Mutating a minibinder against a bacterial RNA ligase

The target is a 2'-5' RNA ligase from Bacillaceae. The site is built around the strands carrying its Tyr154, Leu156 and Thr162 to Thr166, with Phe8, Glu29 and Pro32 nearby. Both the structures and the binding effects described here are model predictions, and experiments might show something different.

Target sequence: MIYGIACFPSKTIQDMANTFRKRYDSRYELIPPHLTLMEPFELSPGEEEEAVQTMREIGKSIPPYPLHVYKVDSFHPKENKIFLKVDRHQHLQKLHQDLHQSWLGDRILTQKEFTPHITLCQDLRDDEHFDVLDQLKMTMTEETAYVDRMQLFYQLDNEAWTVYETIHLTGKEERSE

Starting binder, 63 residues: MKREDIEPIVYDVLSDEQLDFIIEEIEKRKGKSPRKIVEEVMDAVREKFGIILAELHEIVRKV

In silico complex, binder last:
């Protein structure tokens, strides 16, 4: 089965994203607004509990962190995808690194550079892509959410994604010396 | 299945009407496979309320 790891932004950020996703995101009905922590990977039947346990062990070492969306950007020309760019907080970076250094990282189907983001639009033709990008840059509001958990998702036969398990981030801030 | 069993799993704040609908739709399908319940109830929730209840498999599995 095909799995992924992501976190949800706050309701405020989700509502803002959905204002644009409803019209411009071909995946609007398949998954809520989210930040992907690990791109799709495969698990064999019976491996779900080992994956959950691995995520729990990682979650014990990662403190909750702010998810700060601060601009609208695009992956053009690589992809016609418009997104809310998310600030690369140290705990977010550590969480991504630890997930990829685990055995789950060996199961990823497609490697991508990690650019923390929340997708707003995808698969538009170039002329519409640039028009929508300009519009979204003018309407975006900077927001911060607090992230205290991540989710293990799997893809259903109808292509929608559903949460198999929620893992809480319970690490403690270290005193800087 | 009660509202308070679902609320801790769902990230969003759902209304009592939404929670009651979710419970009813799951209970109507008692005896189907968990994945089948999830597919059908996610569709029903989307049609009724326009939301994507992504946490539905976690709800069905744990409650």
């Amino acid at each position: 089965m095909i799995y992924g790891i992501a976190c949800f932004p706050s309701k405020t950020i989700q509502d803002m994203a959905n204002t644009f996703r409803k019209r411009y995101d071909s995946r609007y009905e398949l998954i809520p607004p989210h930040l992907t922590l690990m791109e799709p990977f495969e698990l064999s039947p019976g491996e779900e509990e080992e994956a959950v346990q691995t995520m729990r062990e990682i979650g014990k070492s990662i403190p909750p962190y702010p998810l700060h969306v601060y601009k609208v950007d695009s992956f053009h020309p690589k992809e016609n995808k418009i997104f809310l760019k998310v600030d690369r907080h140290q705990h977010l970076q550590k969480l991504h690194q630890d997930l990829h250094q685990s055995w789950l990282g060996d199961r990823i189907l497609t490697q991508k550079e990690f650019t923390p983001h929340i997708t707003l639009c995808q698969d538009l033709r170039d002329d519409e892509h640039f028009d929508v990008l300009d519009q979204l840059k003018m309407t975006m509001t900077e927001e911060t959410a607090y992230v205290d958990r991540m989710q293990l998702f799997y893809q259903l036969d109808n292509e929608a994604w559903t949460v198999y398990e929620t893992i809480h981030l319970t690490g403690k801030e270290e005193r800087s010396e | 299945m009660k509202r308070e069993d679902i609320e801790p799993i769902v990230y969003d704040v759902l209304s009592d009407e939404q929670l009651d609908f979710i419970i009813e739709e799951i209970e109507k399908r008692k005896g189907k496979s968990p994945r089948k319940i999830v597919e059908e109830v996610m569709d029903a929730v989307r049609e009724k309320f326009g939301i994507i209840l992504a946490e539905l498999h976690e709800i069905v599995r744990k409650v």

At the start, the binder's third helix lies against the target's Leu156, the loop that follows meets the target's Pro32, and the fourth helix runs along target residues 162 to 166. Each step mutates the best design so far, called the incumbent, and is compared with it. A variant is carried forward only if it scores higher.

Step 1 makes R61K in the fourth helix, and the variant scores below the incumbent. Like arginine, lysine touches the target's Tyr164, hydrogen bonds to its backbone and forms a salt bridge with its Glu165. The difference may lie nearby, where the binder's Glu58 loses a backbone hydrogen bond to the target's Val163 and the binder's Lys62 loses its salt bridge.

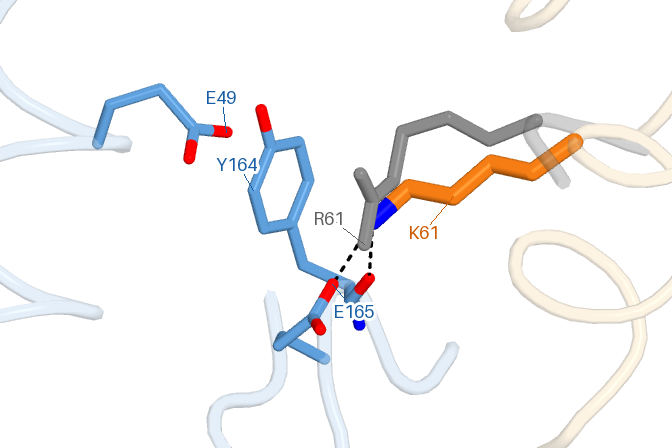
R61K near the target's Tyr164 and Glu165, with the old side chain in gray, the new one in orange and target residues in blue. The close-ups each come from a single predicted structure, whose polar contacts are dashed; the text goes by what most predictions agree on, which may be fewer bonds.

Step 2 tries E58F in the same helix, and predicted binding is greatly reduced. Glutamate lay along the target's Val163, Glu165 and Thr166, hydrogen bonding to the valine and threonine. Phenylalanine only grazes the target's Thr162. Its ring cannot replace the polar bonds to Thr166, which plausibly contributes to the loss.

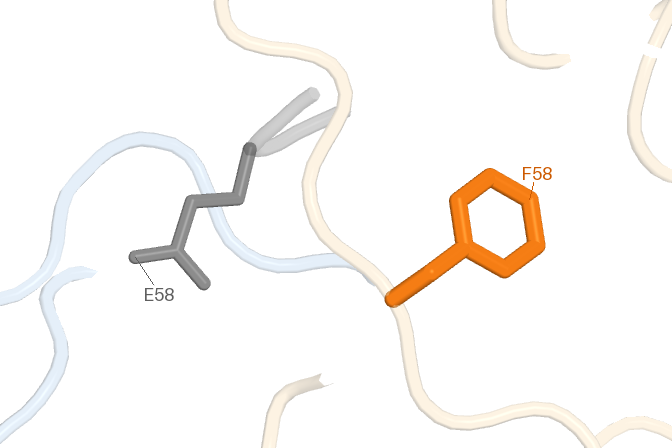
E58F with the old binder laid onto the new pose, and no target residue close enough to be drawn.

With M42V in the third helix, step 3 scores far below the incumbent. Methionine brushed the target's Leu156, Ala160, Trp161 and Thr162, while the shorter valine reaches only Leu156 and Ala160. Such light contacts hardly explain so large a drop, though a beta-branched residue may also suit the helix poorly.

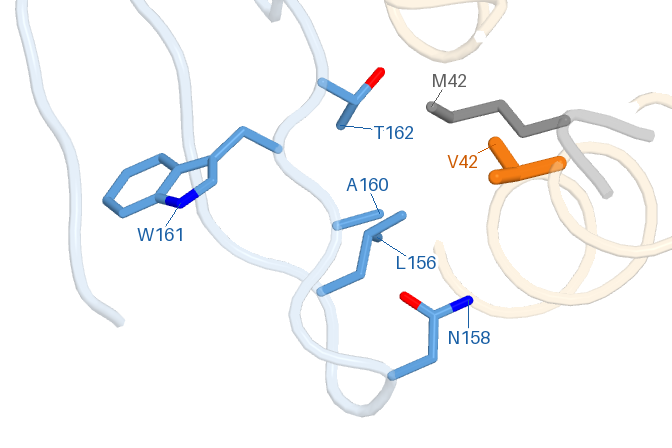
M42V beside the target's Leu156, Ala160, Trp161 and Thr162.

Step 4 combines Y11K, R35Q, E55R and E58M, and is far inferior by the score. The binder can no longer be placed reliably on the target. The mutations replace a tyrosine resting on the target's Phe8 and Pro9, an arginine against its Met1 and the glutamate bonded to its Thr166, but their effects cannot be separated.

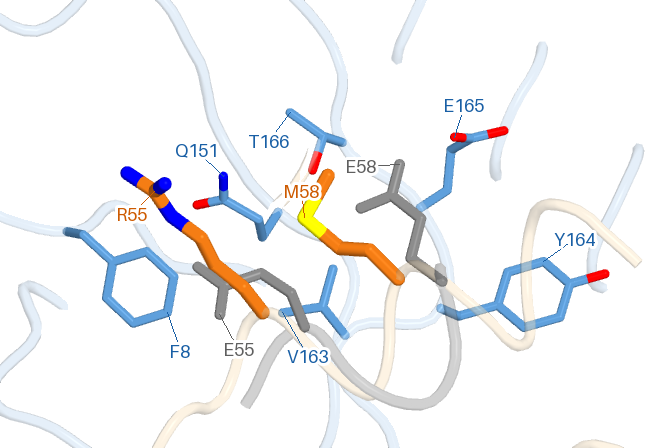
E58M and E55R laid onto the earlier design's pose, near the target's Phe8 and Val163 to Thr166.

In step 5, A54N makes the modelled interaction much weaker. This loop alanine sat against the target's Pro32, with its backbone hydrogen bonded to the target's Thr162 and Val163. With asparagine, no dependable binding arrangement emerges. A larger polar group may be awkward so close to the strand, at least among these neighbours.

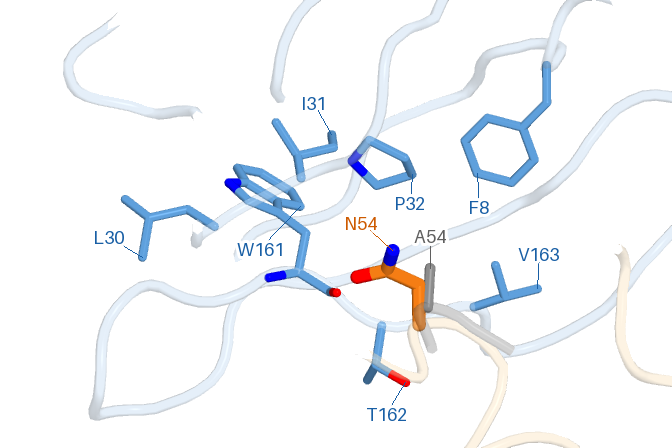
A54N among the target's Phe8, Pro32, Thr162 and Val163.

Step 6 brings I52V, E55R, E58R and R61L together and falls far below the incumbent. The position of the binder becomes uncertain. Its Ile52 had covered the target's Glu29 and Pro32, and its Glu58 and Arg61 had bonded to the strand, so several parts of the interface are altered and no single mutation can be blamed.

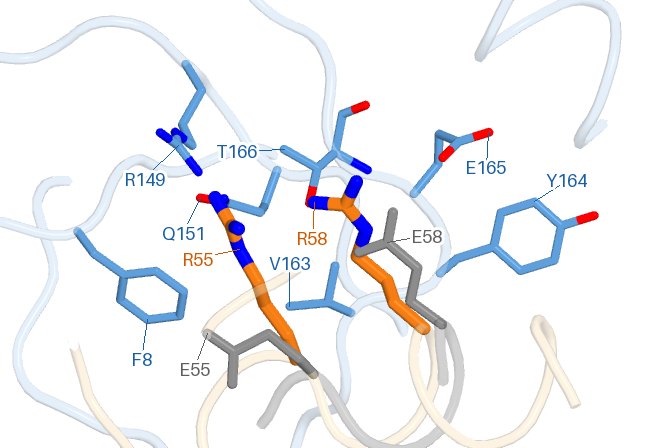
E58R and E55R laid onto the earlier design's pose, near the target's Phe8, Val163 and Glu165.

E58K, in step 7, sharply reduces predicted binding. A positive charge might seem a good match for the target's Glu165, but lysine forms no salt bridge with it. It still touches the target's Val163 and bonds to Thr166, yet the hydrogen bonds to the backbones of both are gone, suggesting a looser seat on the strand.

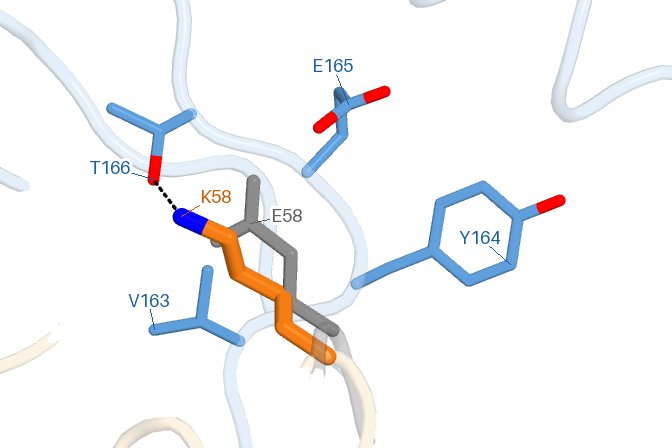
E58K beside the target's Val163, Glu165 and Thr166.

Step 8 introduces V38A, M42H, A54S and L56I, and the variant scores above the incumbent. Where methionine made only glancing contact, the binder's His42 rests on the target's Ala160 and hydrogen bonds to the backbone of its Glu29. The binder's Ala38 keeps contact with the target's Leu156 but gives up Thr162, Ser54 preserves the alanine's contacts, and Ile56 stays marginal. Elsewhere, the binder's Asp43 gains a hydrogen bond to the target's Asn158. Histidine is an appealing explanation, but it is not tested alone. All four mutations pass into the new incumbent.

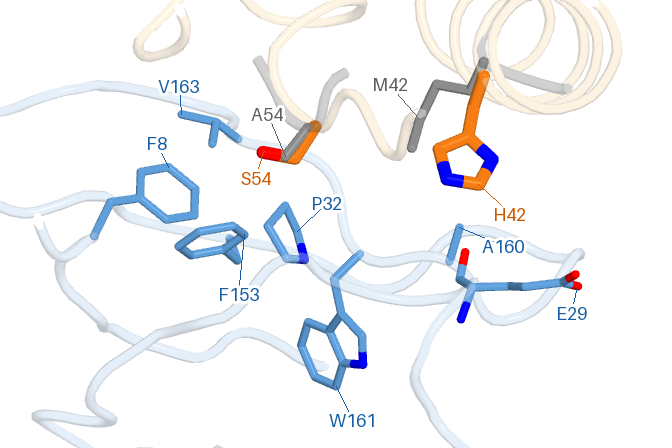
A54S and M42H with the target's Glu29, Pro32, Ala160 and Val163.

For step 9, the mutations are S54N, E55Y, H57N and R61K, and the modelled interaction gets far weaker. No trustworthy complex results. Before the change, the binder's Ser54 held the strand through its backbone, and His57 bonded to the target's Tyr154 while touching Thr162 and Tyr164. Disturbing both could be costly, though the cause is not isolated.

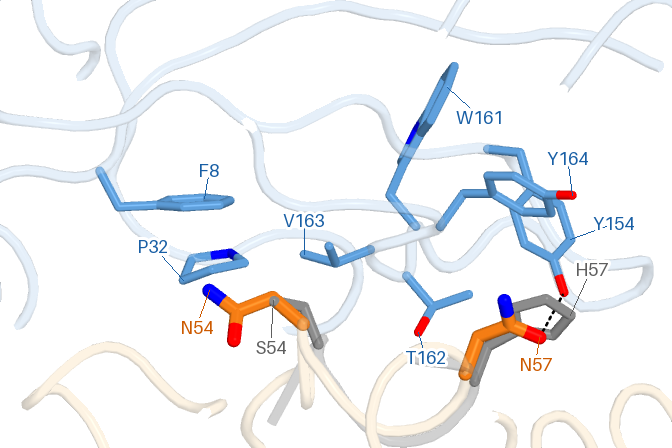
S54N and H57N near the target's Pro32, Tyr154, Thr162 and Tyr164.

Step 10 tests E58R, and predicted binding is essentially unchanged, so the incumbent stays. Arginine trades the hydrogen bonds to the target's Thr166 for a salt bridge with its Glu165, and keeps the backbone bond to its Val163. Phenylalanine and lysine both lost that backbone bond, although in an earlier background. The fit along the strand may matter more here than the sign of the charge.

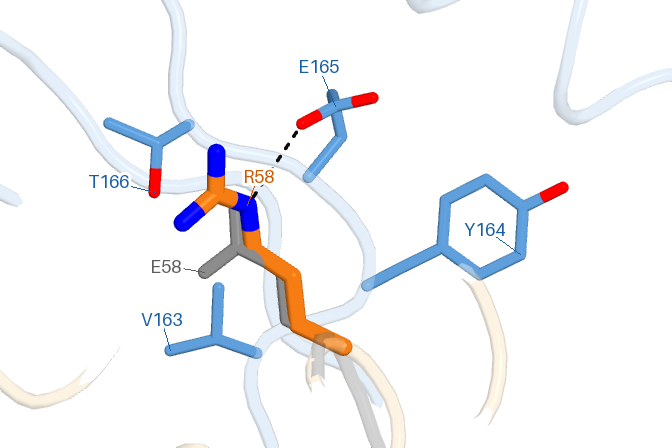
E58R alongside the target's Val163, Glu165 and Thr166.

Step 11, with S54N, E55Q, H57Y and E58L, is inferior by the score. This time the binder's Asn54 keeps the loop's backbone bonds, so asparagine can be accommodated, and Gln55 settles against the target's Val163. However, Tyr57 lacks the hydrogen bond to the target's Tyr154, Leu58 makes none of glutamate's bonds, and His42 loses its contacts. Together these losses probably outweigh the gain.

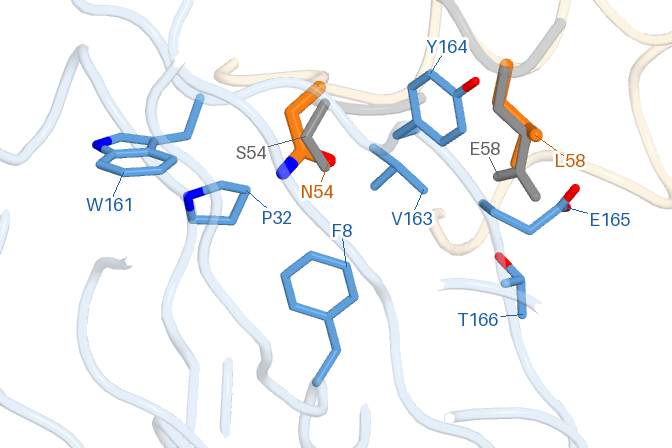
S54N and E58L near the target's Pro32, Val163 and Thr166.

A38Y, E39F, I52K and E58L make up step 12, where predicted binding drops steeply. The modelled placement is too doubtful to read contacts from. Two aromatic rings replace residues that lay against the target's Leu156, and a charge replaces the isoleucine on its Ile31 and Pro32. Crowding or a buried charge could be responsible, as could losing the binder's Glu58.

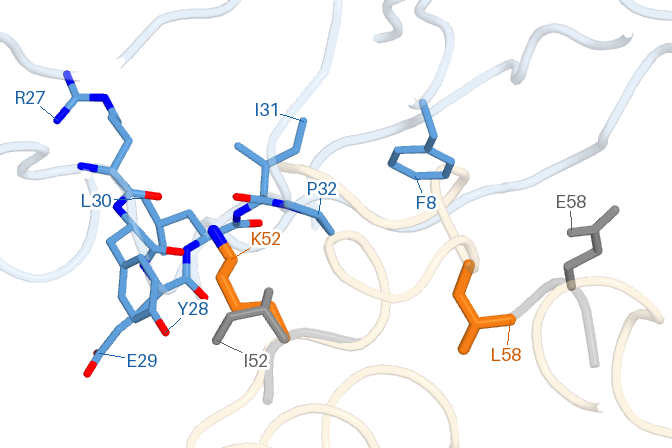
I52K and E58L laid onto the earlier design's pose, with the target's Glu29, Ile31 and Pro32.

Step 13 applies Y11S, R35H, E55V and E58P, and scores well below the incumbent. The binder finds no convincing position. Serine lacks the ring that lay on the target's Phe8 and Pro9, and proline has no backbone NH to donate and can distort a helix. Either might contribute.

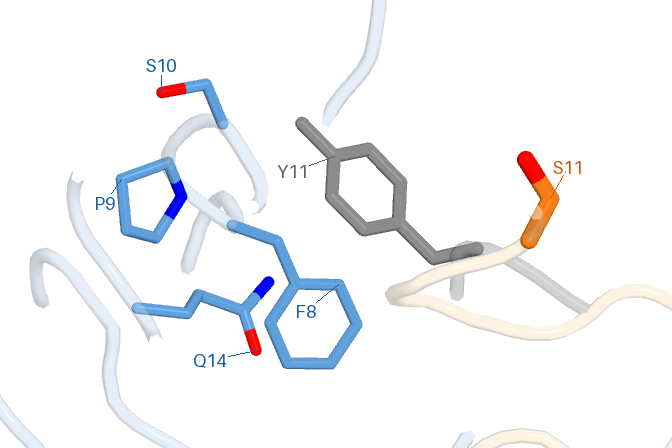
Y11S laid onto the earlier design's pose, beside the target's Phe8 and Pro9.

H57L in step 14 scores about level with the incumbent and is not kept. Leucine touches the target's Tyr154, Thr162 and Tyr164 just as histidine did, without the hydrogen bond to Tyr154. Filling this space appears to matter more than that bond, although new bonds from the binder's Arg35 to the target's Tyr3 and Glu48 may compensate.

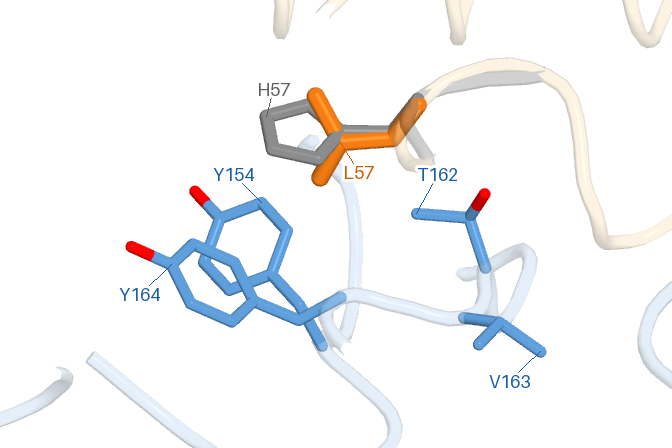
H57L against the target's Tyr154, Thr162 and Tyr164.

Step 15 makes E55W in the loop, and the modelled interaction gets weaker. Glutamate only skimmed the target's Phe8 and Val163, and tryptophan finds no lasting contact, so its large hydrophobic surface apparently goes unused. The salt bridge between the binder's Asp12 and the target's Lys11 also disappears.

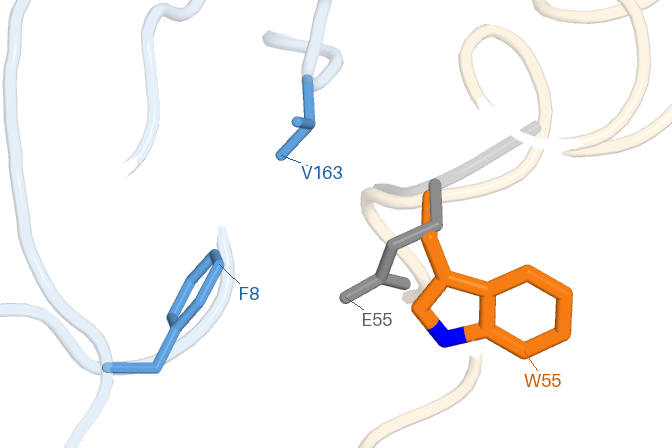
E55W near the target's Phe8 and Val163.

Step 16 joins D12R, R46H, R61Q and K62Q, and predicted binding is much reduced. The binding arrangement is left unresolved. The mutations remove charges that paired with the target's Lys11 and Glu165, and replace the arginine against its Glu29. Poorer charge matching is a plausible cause, but no one pair is shown to be essential.

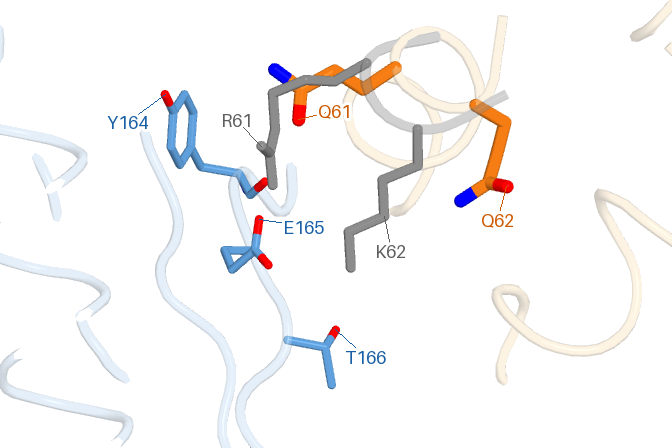
R61Q and K62Q by the target's Tyr164, Glu165 and Thr166.

With E39N in the third helix, step 17 comes out below the incumbent. Asparagine removes a like charge near the target's Asp157 and keeps the hydrogen bond to that residue's backbone. But it loses the contacts with the target's Asn158, and the binder's His42 loses its bond to the target's Glu29. Glutamate's extra reach seems worth the repulsion.

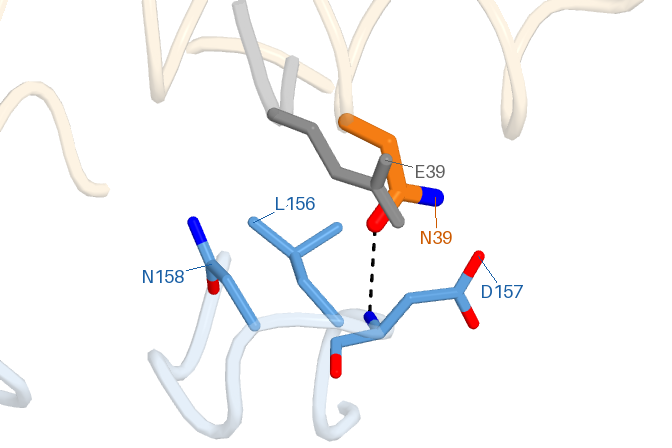
E39N beside the target's Leu156, Asp157 and Asn158.

Step 18 tries R61V, and predicted binding is improved. Arginine had a hydrogen bond to the backbone of the target's Tyr164 and a salt bridge with its Glu165, whereas valine makes no persistent contact. The contacts do not explain the gain. Since lysine kept those interactions and scored lower in step 1, they are a poor guide at this position. Val61 joins the incumbent.

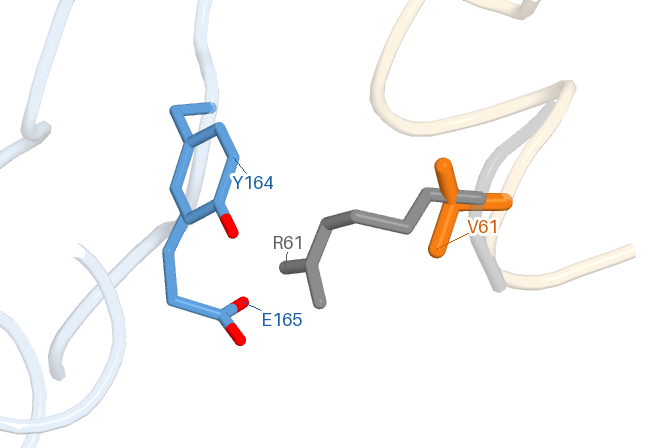
R61V near the target's Tyr164 and Glu165.

Step 19 combines E39A, R46E, S54M and K62E, and is greatly inferior by the score. The binder's Met54 keeps the backbone bonds and reaches further, to the target's Phe8, Ile31, Phe153 and Trp161. Meanwhile Ala39 loses the bond to the target's Asp157, Glu46 puts a like charge beside its Glu29, and Glu62 gives up the salt bridge with its Glu165. These costs could hide a benefit from methionine, or methionine could itself be too bulky.

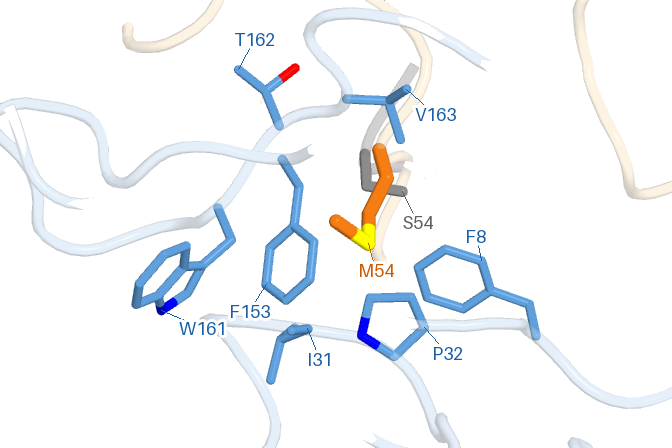
S54M among the target's Phe8, Ile31, Pro32, Phe153 and Trp161.

The best design overall is the incumbent from step 18, carrying V38A, M42H, A54S, L56I and R61V. It scores far above the starting binder, and its interface is predicted with confidence.

Final sequence: MKREDIEPIVYDVLSDEQLDFIIEEIEKRKGKSPRKIAEEVHDAVREKFGIILSEIHEIVVKV

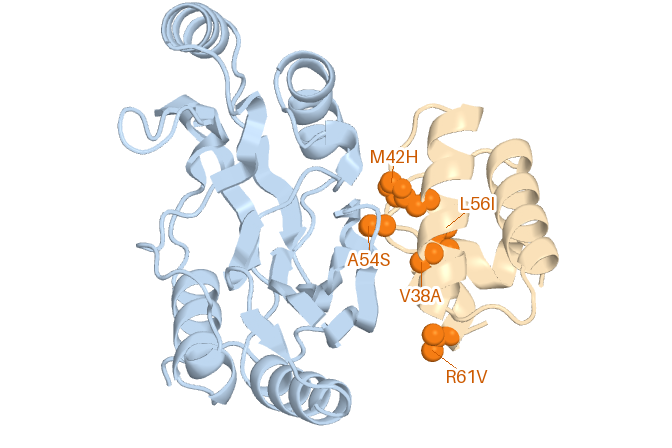
The final complex, with the target in pale blue, the binder in pale orange and side chains that differ from the start as orange spheres.

The predictions favor a binder that sits closely along the target's strand from Thr162 to Thr166. At binder position 54, that means a small residue whose backbone bonds to the target's Thr162 and Val163, with Ile52 nearby covering the target's Ile31 and Pro32. Position 57 takes histidine or leucine against the target's Tyr154 and Tyr164. Position 58 suits a long polar side chain, either glutamate bonding to the target's Thr166 or arginine pairing with its Glu165. Valine is preferred to arginine at position 61, while Lys62 keeps a salt bridge to the target's Glu165.

On the third helix, the favored set is Ala38 against the target's Leu156, Glu39 reaching its Asp157 and Asn158, and His42 spanning its Ala160 and Glu29. Around the edge, the best design retains Tyr11 on the target's Phe8, Asp12 by its Lys11 and Arg46 by its Glu29, though none is tested alone. The predictions argue against phenylalanine or lysine at binder position 58, lysine at 61, valine at 42, asparagine at 39 and tryptophan at 55, and they suggest caution with larger residues at 54 and with changing several bonded positions at once.